A methionine flanked by two glycines lies on a β-strand of the target, an FeS cluster biogenesis domain-containing protein from Gammaproteobacteria. The binder is a 119-residue nanobody (VHH) set against this strand and its neighbors. All complexes described here are models, and every binding outcome is a prediction drawn from them rather than a measurement.

Target sequence: MITVSPAAAEQIRKSAEETDAEGMCLRVAARVTPDEALDYGMGFDDPRDDDLRNTSEGIDIVVAPSSADLLHGTHIDYVQLETGEYNFIFQNPNDPAQKPIKE

Starting nanobody sequence: QVKLQESGGGLVQPGESLTLSCAVSVRFFPFYSLGWYRQAPGKQREMVASITIGGTTNYLDSVKGRFTVSRDNTKNTVKLQMNSLKPEDTAIYYCNADNSVLRPGDEYWGQGTQVTVSS

Predicted starting complex, target first:
């Protein structure tokens, strides 16, 4: 199950309107990097029969089986970074880079 | 029709600064990881700096502390601030936009801009 904040959902809907993707699902994907972190991907797509699917804040979210374990419990927010620009962030308990193991 | 257009290259003296900018016309810009790569004559192309869709940055060791990558999701641009330039930084610099985590082959490159640091 993947969740989005209200702010992230608003930005996702805005992106869908700007690109004629209203009514499409948000596909979220991840893969492991050589450096023990995750690379994330997002995009609009049609659902496939083997997708895991849930809805959060009115956004229909799909995840392929290959990404499902990596993304389980991820919360997507849209926040202002230190530079002043807004950006998506992925709060993911499965991401090794988000788990301080030792110093 | 996707287009990546670099600007800001040029000829500078050692120790000077340049700012590269790339205008990226992908339809879902906030969903792309962005990067700067460079290639010097006779060398392989190498990653210089990247910034993920989540805002995480990575740098080539030899440029850490001198170069800063940033993105502006409102203006669909990625920039590379290059400080304390050295002759070894001389190369063609390429902008890259990548969403291949989601879809293999969803990756785009600019034409490149020349950066020359006199020796």
């Amino acid at each position: 199950m993947i969740t989005v904040s209200p702010a992230a959902a608003e930005q996702i809907r805005k992106s869908a309107e700007e690109t004629d993707a209203e009514g499409m699902c948000l596909r979220v994907a991840a893969r492991v990097t050589p450096d023990e972190a995750l690379d994330y991907g997002m995009g609009f797509d049609d659902p496939r029969d083997d997708d895991l699917r849930n809805t959060s804040e009115g956004i229909d979210i799909v995840v392929a089986p290959s990404s499902a374990d990596l993304l389980h419990g991820t919360h997507i927010d849209y926040v202002q970074l230190e530079t002043g620009e807004y950006n998506f962030i992925f709060q993911n308990p499965n991401d090794p880079a988000q788990k301080p193991i030792k110093e | 029709q996707v287009k990546l257009q670099e600007s800001g290259g040029g000829l500078v003296q050692p120790g000077e600064s340049l700012t590269l900018s790339c205008a990226v016309s992908v339809r879902f810009f906030p969903f792309y990881s962005l990067g700067w790569y460079r290639q010097a004559p006779g060398k392989q192309r190498e990653m210089v700096a990247s910034i993920t869709i989540g805002g995480t940055t990575n740098y080539l060791d030899s440029v850490k502390g001198r170069f800063t990558v940033s993105r502006d999701n409102t203006k669909n641009t990625v920039k590379l601030q290059m400080n304390s330039l050295k002759p070894e930084d001389t190369a063609i610099y390429y902008c890259n936009a990548d969403n291949s985590v989601l879809r293999p082959g969803d990756e785009y490159w600019g034409q490149g801009t020349q950066v020359t640091v006199s020796s």

Residues are numbered sequentially along each chain, not by an antibody scheme. At the outset, CDR1 of the binder lies against target M42, G43, F44 and F88, CDR2 reaches target Y40, M42, N87 and F90, and CDR3 covers target R27, A29 to R31 and D39 to G43. All mutations are in the binder. Each variant is built on and compared with the baseline, the best design up to that point.

As a result of F31I+I53S, much predicted affinity is lost. In the baseline, F31 of CDR1 rests on target M42, G43, F44 and F88, while I53 of CDR2 contacts target Y40, M42 and F90 and hydrogen bonds through its backbone to N87. The variant has no reliable modeled pose. Putting a small polar serine against a hydrophobic patch is a plausible cost, but the effects of the two mutations cannot be separated.

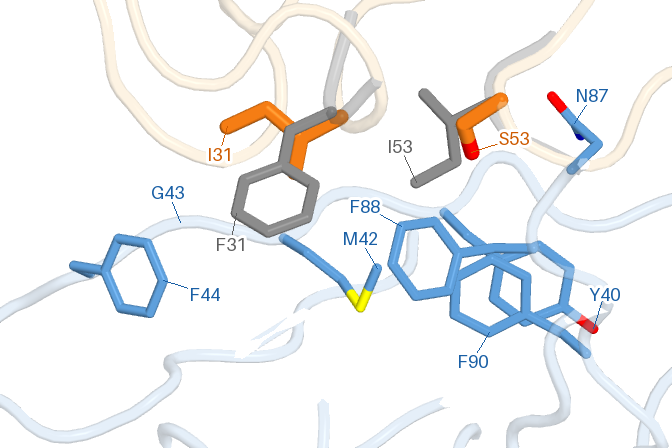
F31I+I53S laid onto the baseline pose near target Y40, M42, F44, F88 and F90, with old side chains in gray, new ones in orange and target residues in blue. Throughout, dashed lines are the polar contacts of just the one model drawn; the text counts only contacts that most of the models share.

For G54S+L102F, the prediction is improved binding. In CDR2, G54 only grazes target N87 to F90, whereas S54 hydrogen bonds to the backbone of F88. In CDR3, F102 covers the same target residues as the leucine did: R27, G41, M42 and G43. Glycines leave the strand's backbone exposed, which may suit a flat ring. Binder R27 also gains contact with target T19. Either mutation could account for the gain, and both enter the baseline.

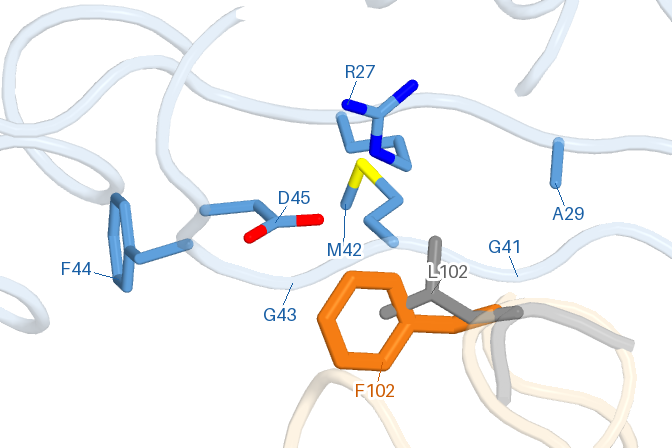
L102F beside target R27, G41, M42 and G43.

Should the binder carry S100G+F102Y, its predicted affinity falls sharply. S100 in CDR3 makes only slight contact with target R31, and glycine makes no lasting contact at all. Y102 keeps the phenylalanine's partners and adds a hydrogen bond to the backbone of target F44. In CDR2, however, I53 and S54 lose their hydrogen bonds to target N87 and F88. This suggests a shift in how the whole nanobody sits, which the new bond does not offset.

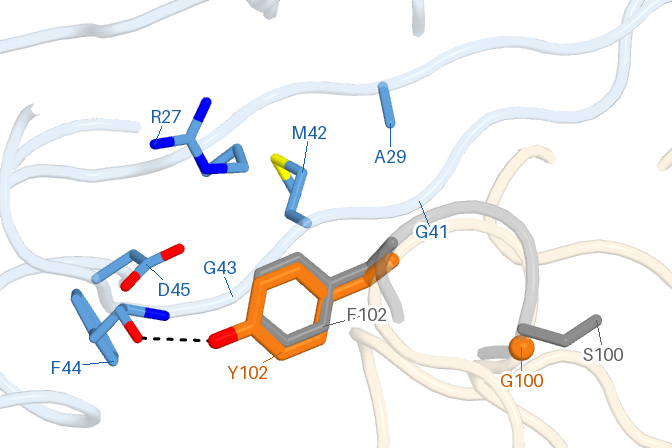
S100G+F102Y with target R27, G41 to G43 and F44.

S54V+F102L, when placed in the baseline, shifts predicted binding unfavorably. V54 contacts target F88, I89 and F90 and forms a backbone hydrogen bond to N87, but the serine's bond to the F88 backbone is gone. L102 still meets target R27, M42 and G43, though it lacks the ring's contact with G41. The added nonpolar contact in CDR2 apparently does not repay these losses.

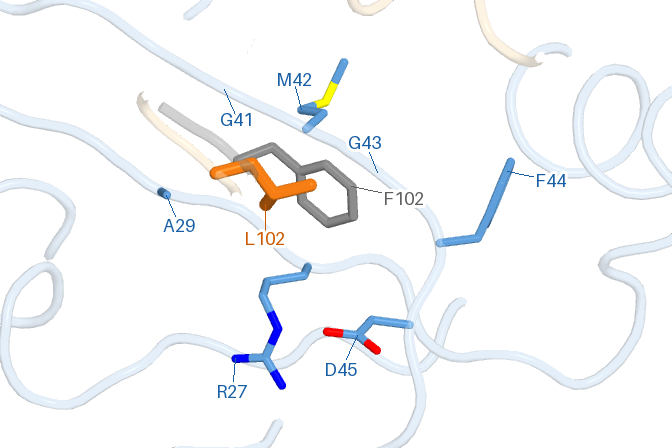
F102L beside target R27, G41, M42 and G43.

The F102T variant is predicted to bind more weakly than the baseline. Threonine retains target R27, G41 and M42 and hydrogen bonds to the M42 backbone, but it no longer reaches G43. Neighboring binder V101 also loses target D39, Y40 and G41. This single mutation supports a role for the phenylalanine itself, which probably both covers the strand and helps seat V101.

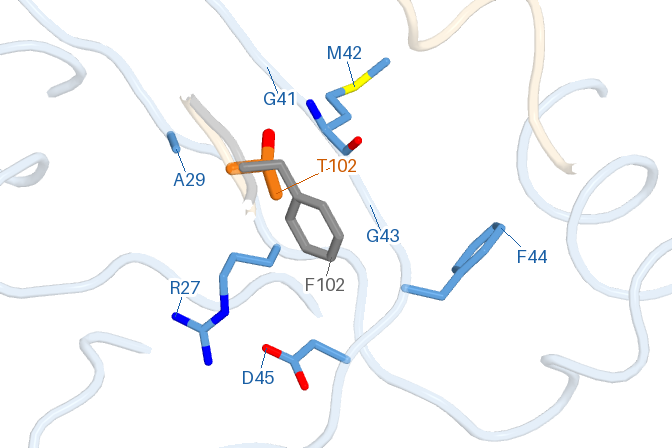
F102T beside target R27 and G41 to G43.

With R103S, a large amount of predicted affinity is lost. R103 in CDR3 sits at the fringe of target F44 and D45, and serine holds no consistent contact. So slight an interaction does not explain the size of the effect. Attraction between the arginine and acidic D45, or an influence on loop shape, may contribute.

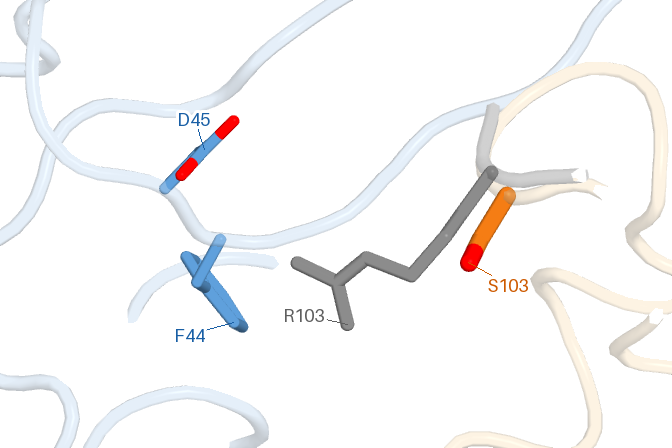
R103S near target F44 and D45.

For V101I+F102Y, the computed result is greatly weakened binding, with no dependable pose. Baseline V101 fits against two stretches of target strand, A29 to R31 and D39 to G41, and F102 continues the coverage to G43. Each mutation adds a little bulk, so crowding is possible. Both variants containing Y102 have fared badly, although neither isolates it.

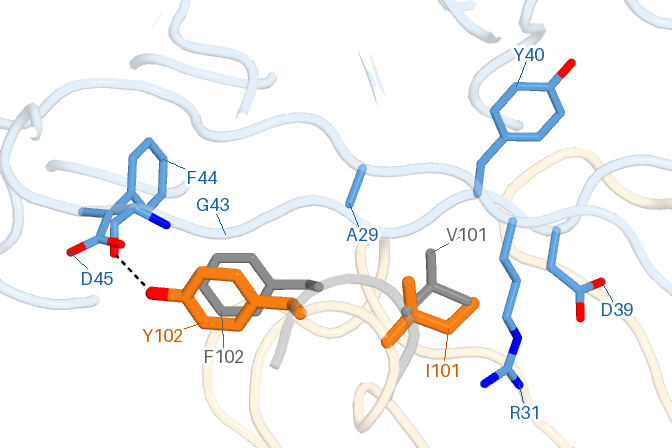
V101I+F102Y with target A29, R31, D39, Y40, G43 and F44.

If the binder carries F31H+G55P, its predicted affinity drops steeply, and no pose is well defined. Histidine introduces a polar ring where F31 meets the largely nonpolar target L26, M42, G43, F44 and F88. G55 in CDR2 just brushes target L81 and N87, but proline would restrict the backbone there. Either change could be responsible.

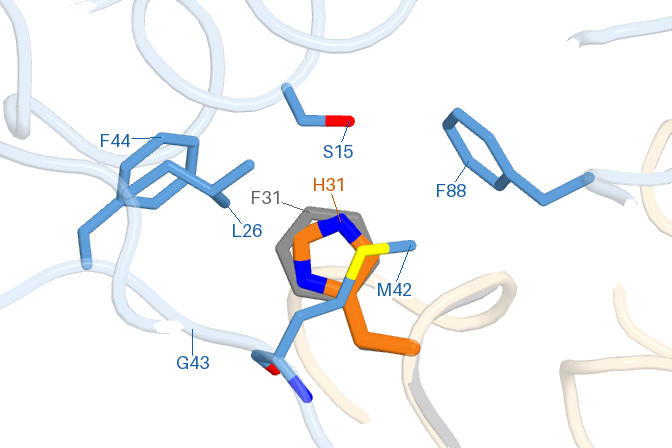
F31H beside target L26, M42, G43, F44 and F88.

Placed in the baseline, R103V shifts predicted binding very unfavorably. The arginine's marginal contact with target F44 and D45 gives way to a complex that cannot be modeled with confidence. A polar and a nonpolar replacement have now both done poorly, suggesting that the charge or length of arginine matters more than its contacts indicate.

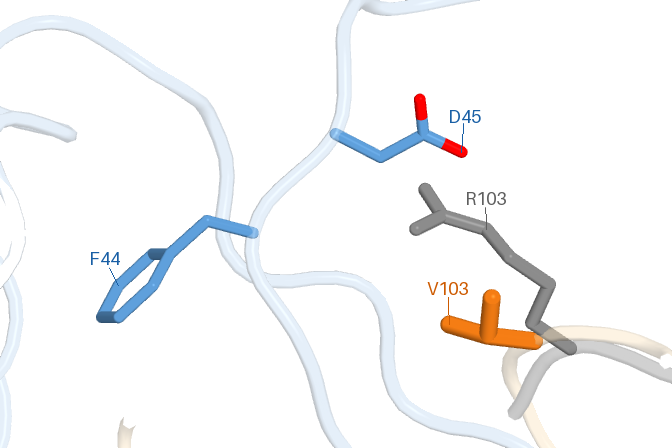
R103V laid onto the baseline pose near target F44 and D45.

The P30L+I53L variant is predicted to bind more tightly than the baseline. In CDR1, P30 contacts only target F88, while the longer leucine also reaches Y78 and helical Q11. L53 preserves the isoleucine's contact with target F90 and its backbone hydrogen bond to N87, and adds Y40. Binder N73, in the framework, gains a backbone hydrogen bond to target E85. Fuller coverage of the aromatic surface is a likely explanation, though neither leucine can be credited alone. Both are carried forward.

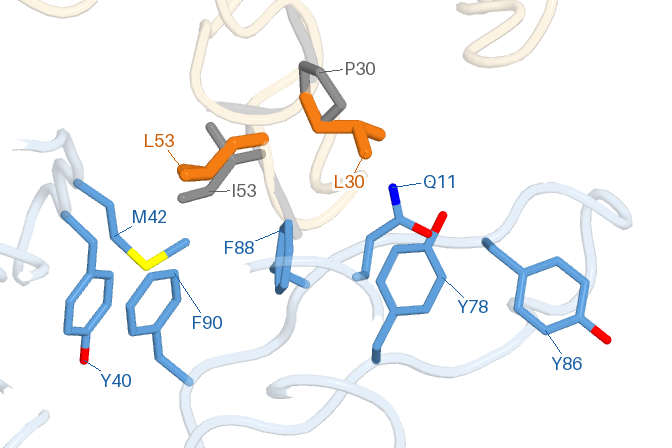
P30L+I53L among target Q11, Y40, Y78, F88 and F90.

As a result of G55R, predicted affinity is greatly reduced. The glycine lies at the edge of target L81 and N87, and with arginine the model finds no convincing placement. There may be too little room for a long side chain, or the CDR2 turn may need backbone angles that favor glycine.

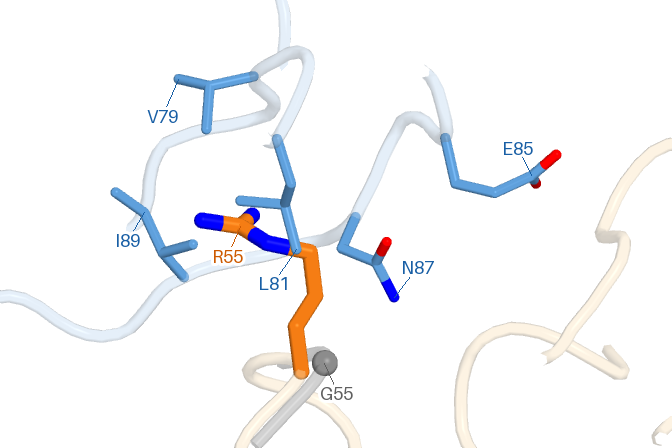
G55R laid onto the baseline pose near target L81, E85, N87 and I89.

For T52G+S100G, the prediction is much weaker binding. Position 52 in CDR2 scarcely meets target N87 as either residue, and G100 gives up the serine's light contact with target R31. Binder L53 picks up target G41, while S54 trades its hydrogen bond to the F88 backbone for a backbone bond to N87. The F88 bond is thus lost in both variants containing S100G. Extra glycines may loosen the loops, but S100G is not tested alone.

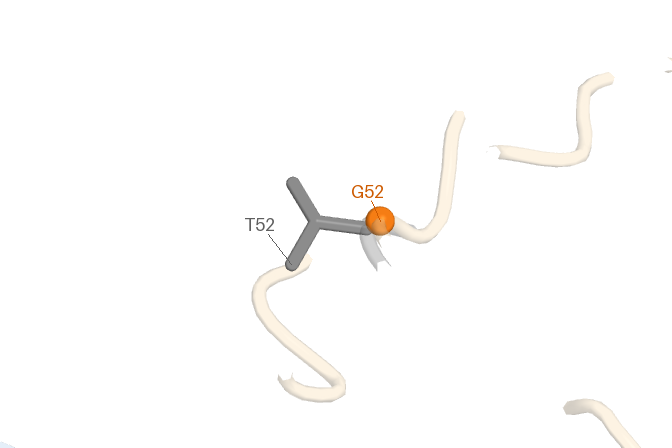
T52G, with no target residue close enough to be drawn.

Should the binder carry N99I+V101E, its modeled affinity falls a long way, leaving no trustworthy pose. N99 in CDR3 hydrogen bonds to the backbone of target M42, which an isoleucine side chain cannot do. Glutamate puts a negative charge into the valine's close-fitting site, which includes target D39 as well as R31. Both changes are plausibly harmful.

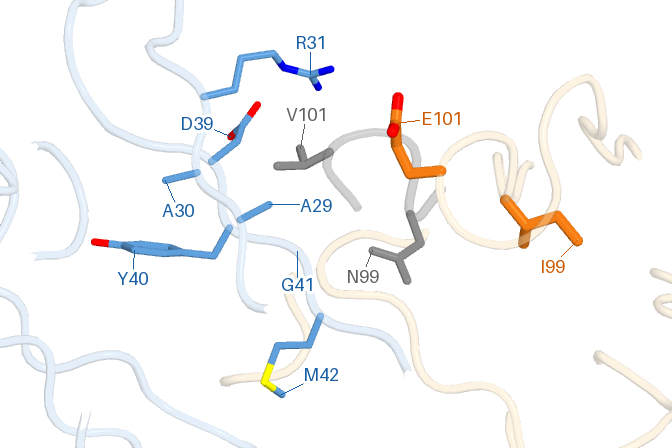
N99I+V101E laid onto the baseline pose near target A29 to R31 and D39 to M42.

G55P, introduced alone, shifts predicted binding strongly for the worse. Again the glycine's faint contact with target L81 and N87 is replaced by an uncertain pose. Together with G55R, this points to a need for flexibility or minimal size at position 55. It also means that the earlier F31H+G55P result cannot be pinned on histidine.

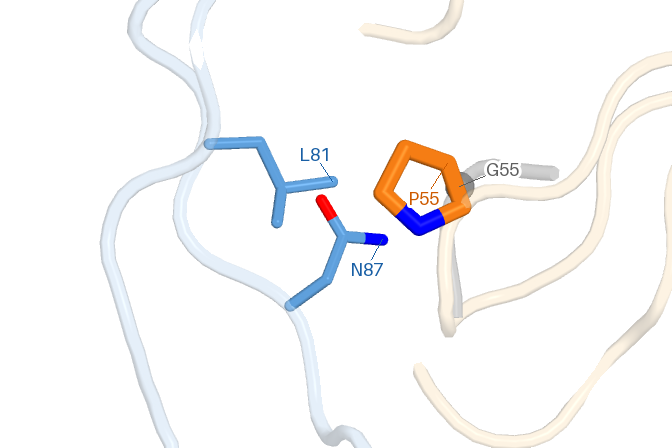
G55P laid onto the baseline pose near target L81 and N87.

The F31A variant is predicted to bind far more tightly than the baseline. F31 spans target M42, G43, F44 and F88, and alanine retains only M42. The rest of CDR1 adjusts: binder F28 leaves target T19 and gains M42 and G43, and binder R27 forms a salt bridge with target D20. The ring at position 31 appears to have occupied surface that F28 can use to better effect. Isoleucine and histidine, both bulkier than alanine and tried only in pairs, gave no such gain. F31A joins the baseline.

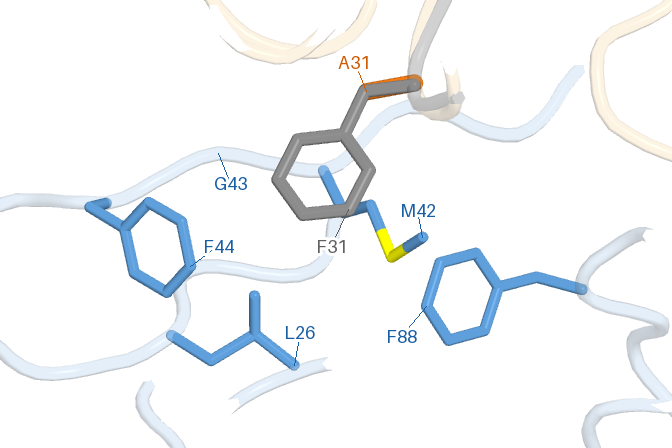
F31A beside target L26, M42, G43, F44 and F88.

As a result of N99S+V101I, predicted affinity declines sharply, and the model settles on no clear pose. Serine may be too short to reproduce the hydrogen bond from N99 to the backbone of target M42. Isoleucine adds a carbon where valine already fits against target A29 to R31 and D39 to G41. Every variant altering either position has fared badly, but each carries two mutations, so the individual costs are unknown.

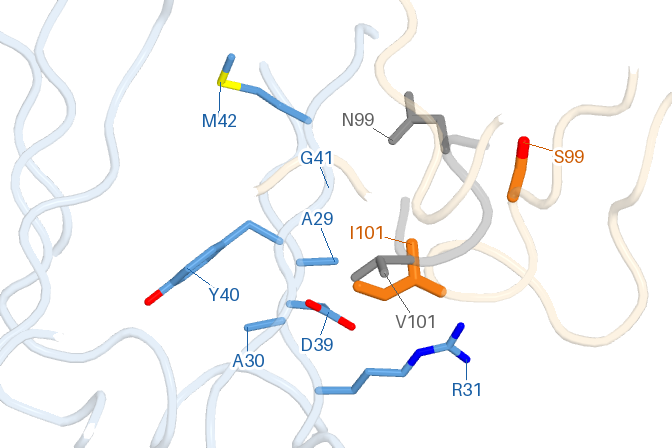
N99S+V101I beside target A29 to R31 and D39 to M42.

For F28M, the prediction is greatly weakened binding, and the pose becomes unreliable. In this baseline, F28 of CDR1 sits among target S15, M42, G43, F44 and F88, between the helix and the strands. Methionine is hydrophobic but flexible and lacks an aromatic face, so the site probably depends on the shape of the ring.

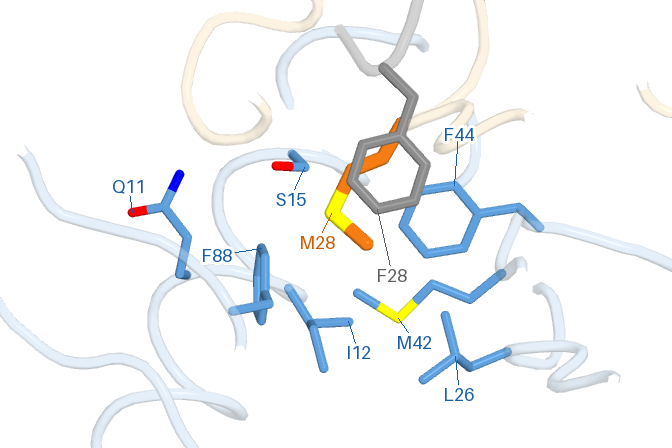
F28M among target S15, L26, M42, F44 and F88.

The best design overall carries P30L+F31A+I53L+G54S+L102F. It is predicted to bind far more tightly than the starting nanobody, and its interface is modeled with confidence.

Final nanobody sequence: QVKLQESGGGLVQPGESLTLSCAVSVRFFLAYSLGWYRQAPGKQREMVASITLSGTTNYLDSVKGRFTVSRDNTKNTVKLQMNSLKPEDTAIYYCNADNSVFRPGDEYWGQGTQVTVSS

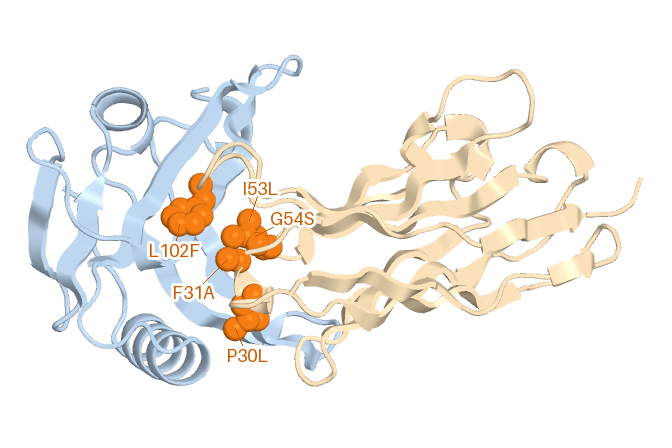
The whole final complex, with the target in pale blue, the binder in pale orange and the side chains that differ from the start as orange spheres.

The predictions favor a binder that surrounds target M42 with all three loops. In CDR1, they favor phenylalanine at 28 against target M42, G43, F44 and F88, with a small alanine at 31 that appears to leave it room. Binder L30 extends the coverage to target Q11 and Y78, and binder R27 pairs with target D20. In CDR2, the preferred combination is leucine at 53 against target M42 and F90, serine at 54 bonding to the F88 backbone, and glycine at 55. In CDR3, it is asparagine at 99 for the M42 backbone, a compact valine at 101, phenylalanine at 102 over target G41 to G43, and arginine at 103, which forms a salt bridge with target D45 in the final model.

Single mutations argue against methionine at 28, a bulky ring at 31, proline or arginine at 55, threonine at 102, and serine or valine at 103. Paired mutations argue, less directly, against glycine at 100, replacement of N99, and added bulk or charge at 101 and 102. Sparse contact is no assurance that a position is free to change, since G55 and R103 hardly meet the target when mutated, yet every replacement tried is predicted to weaken binding greatly.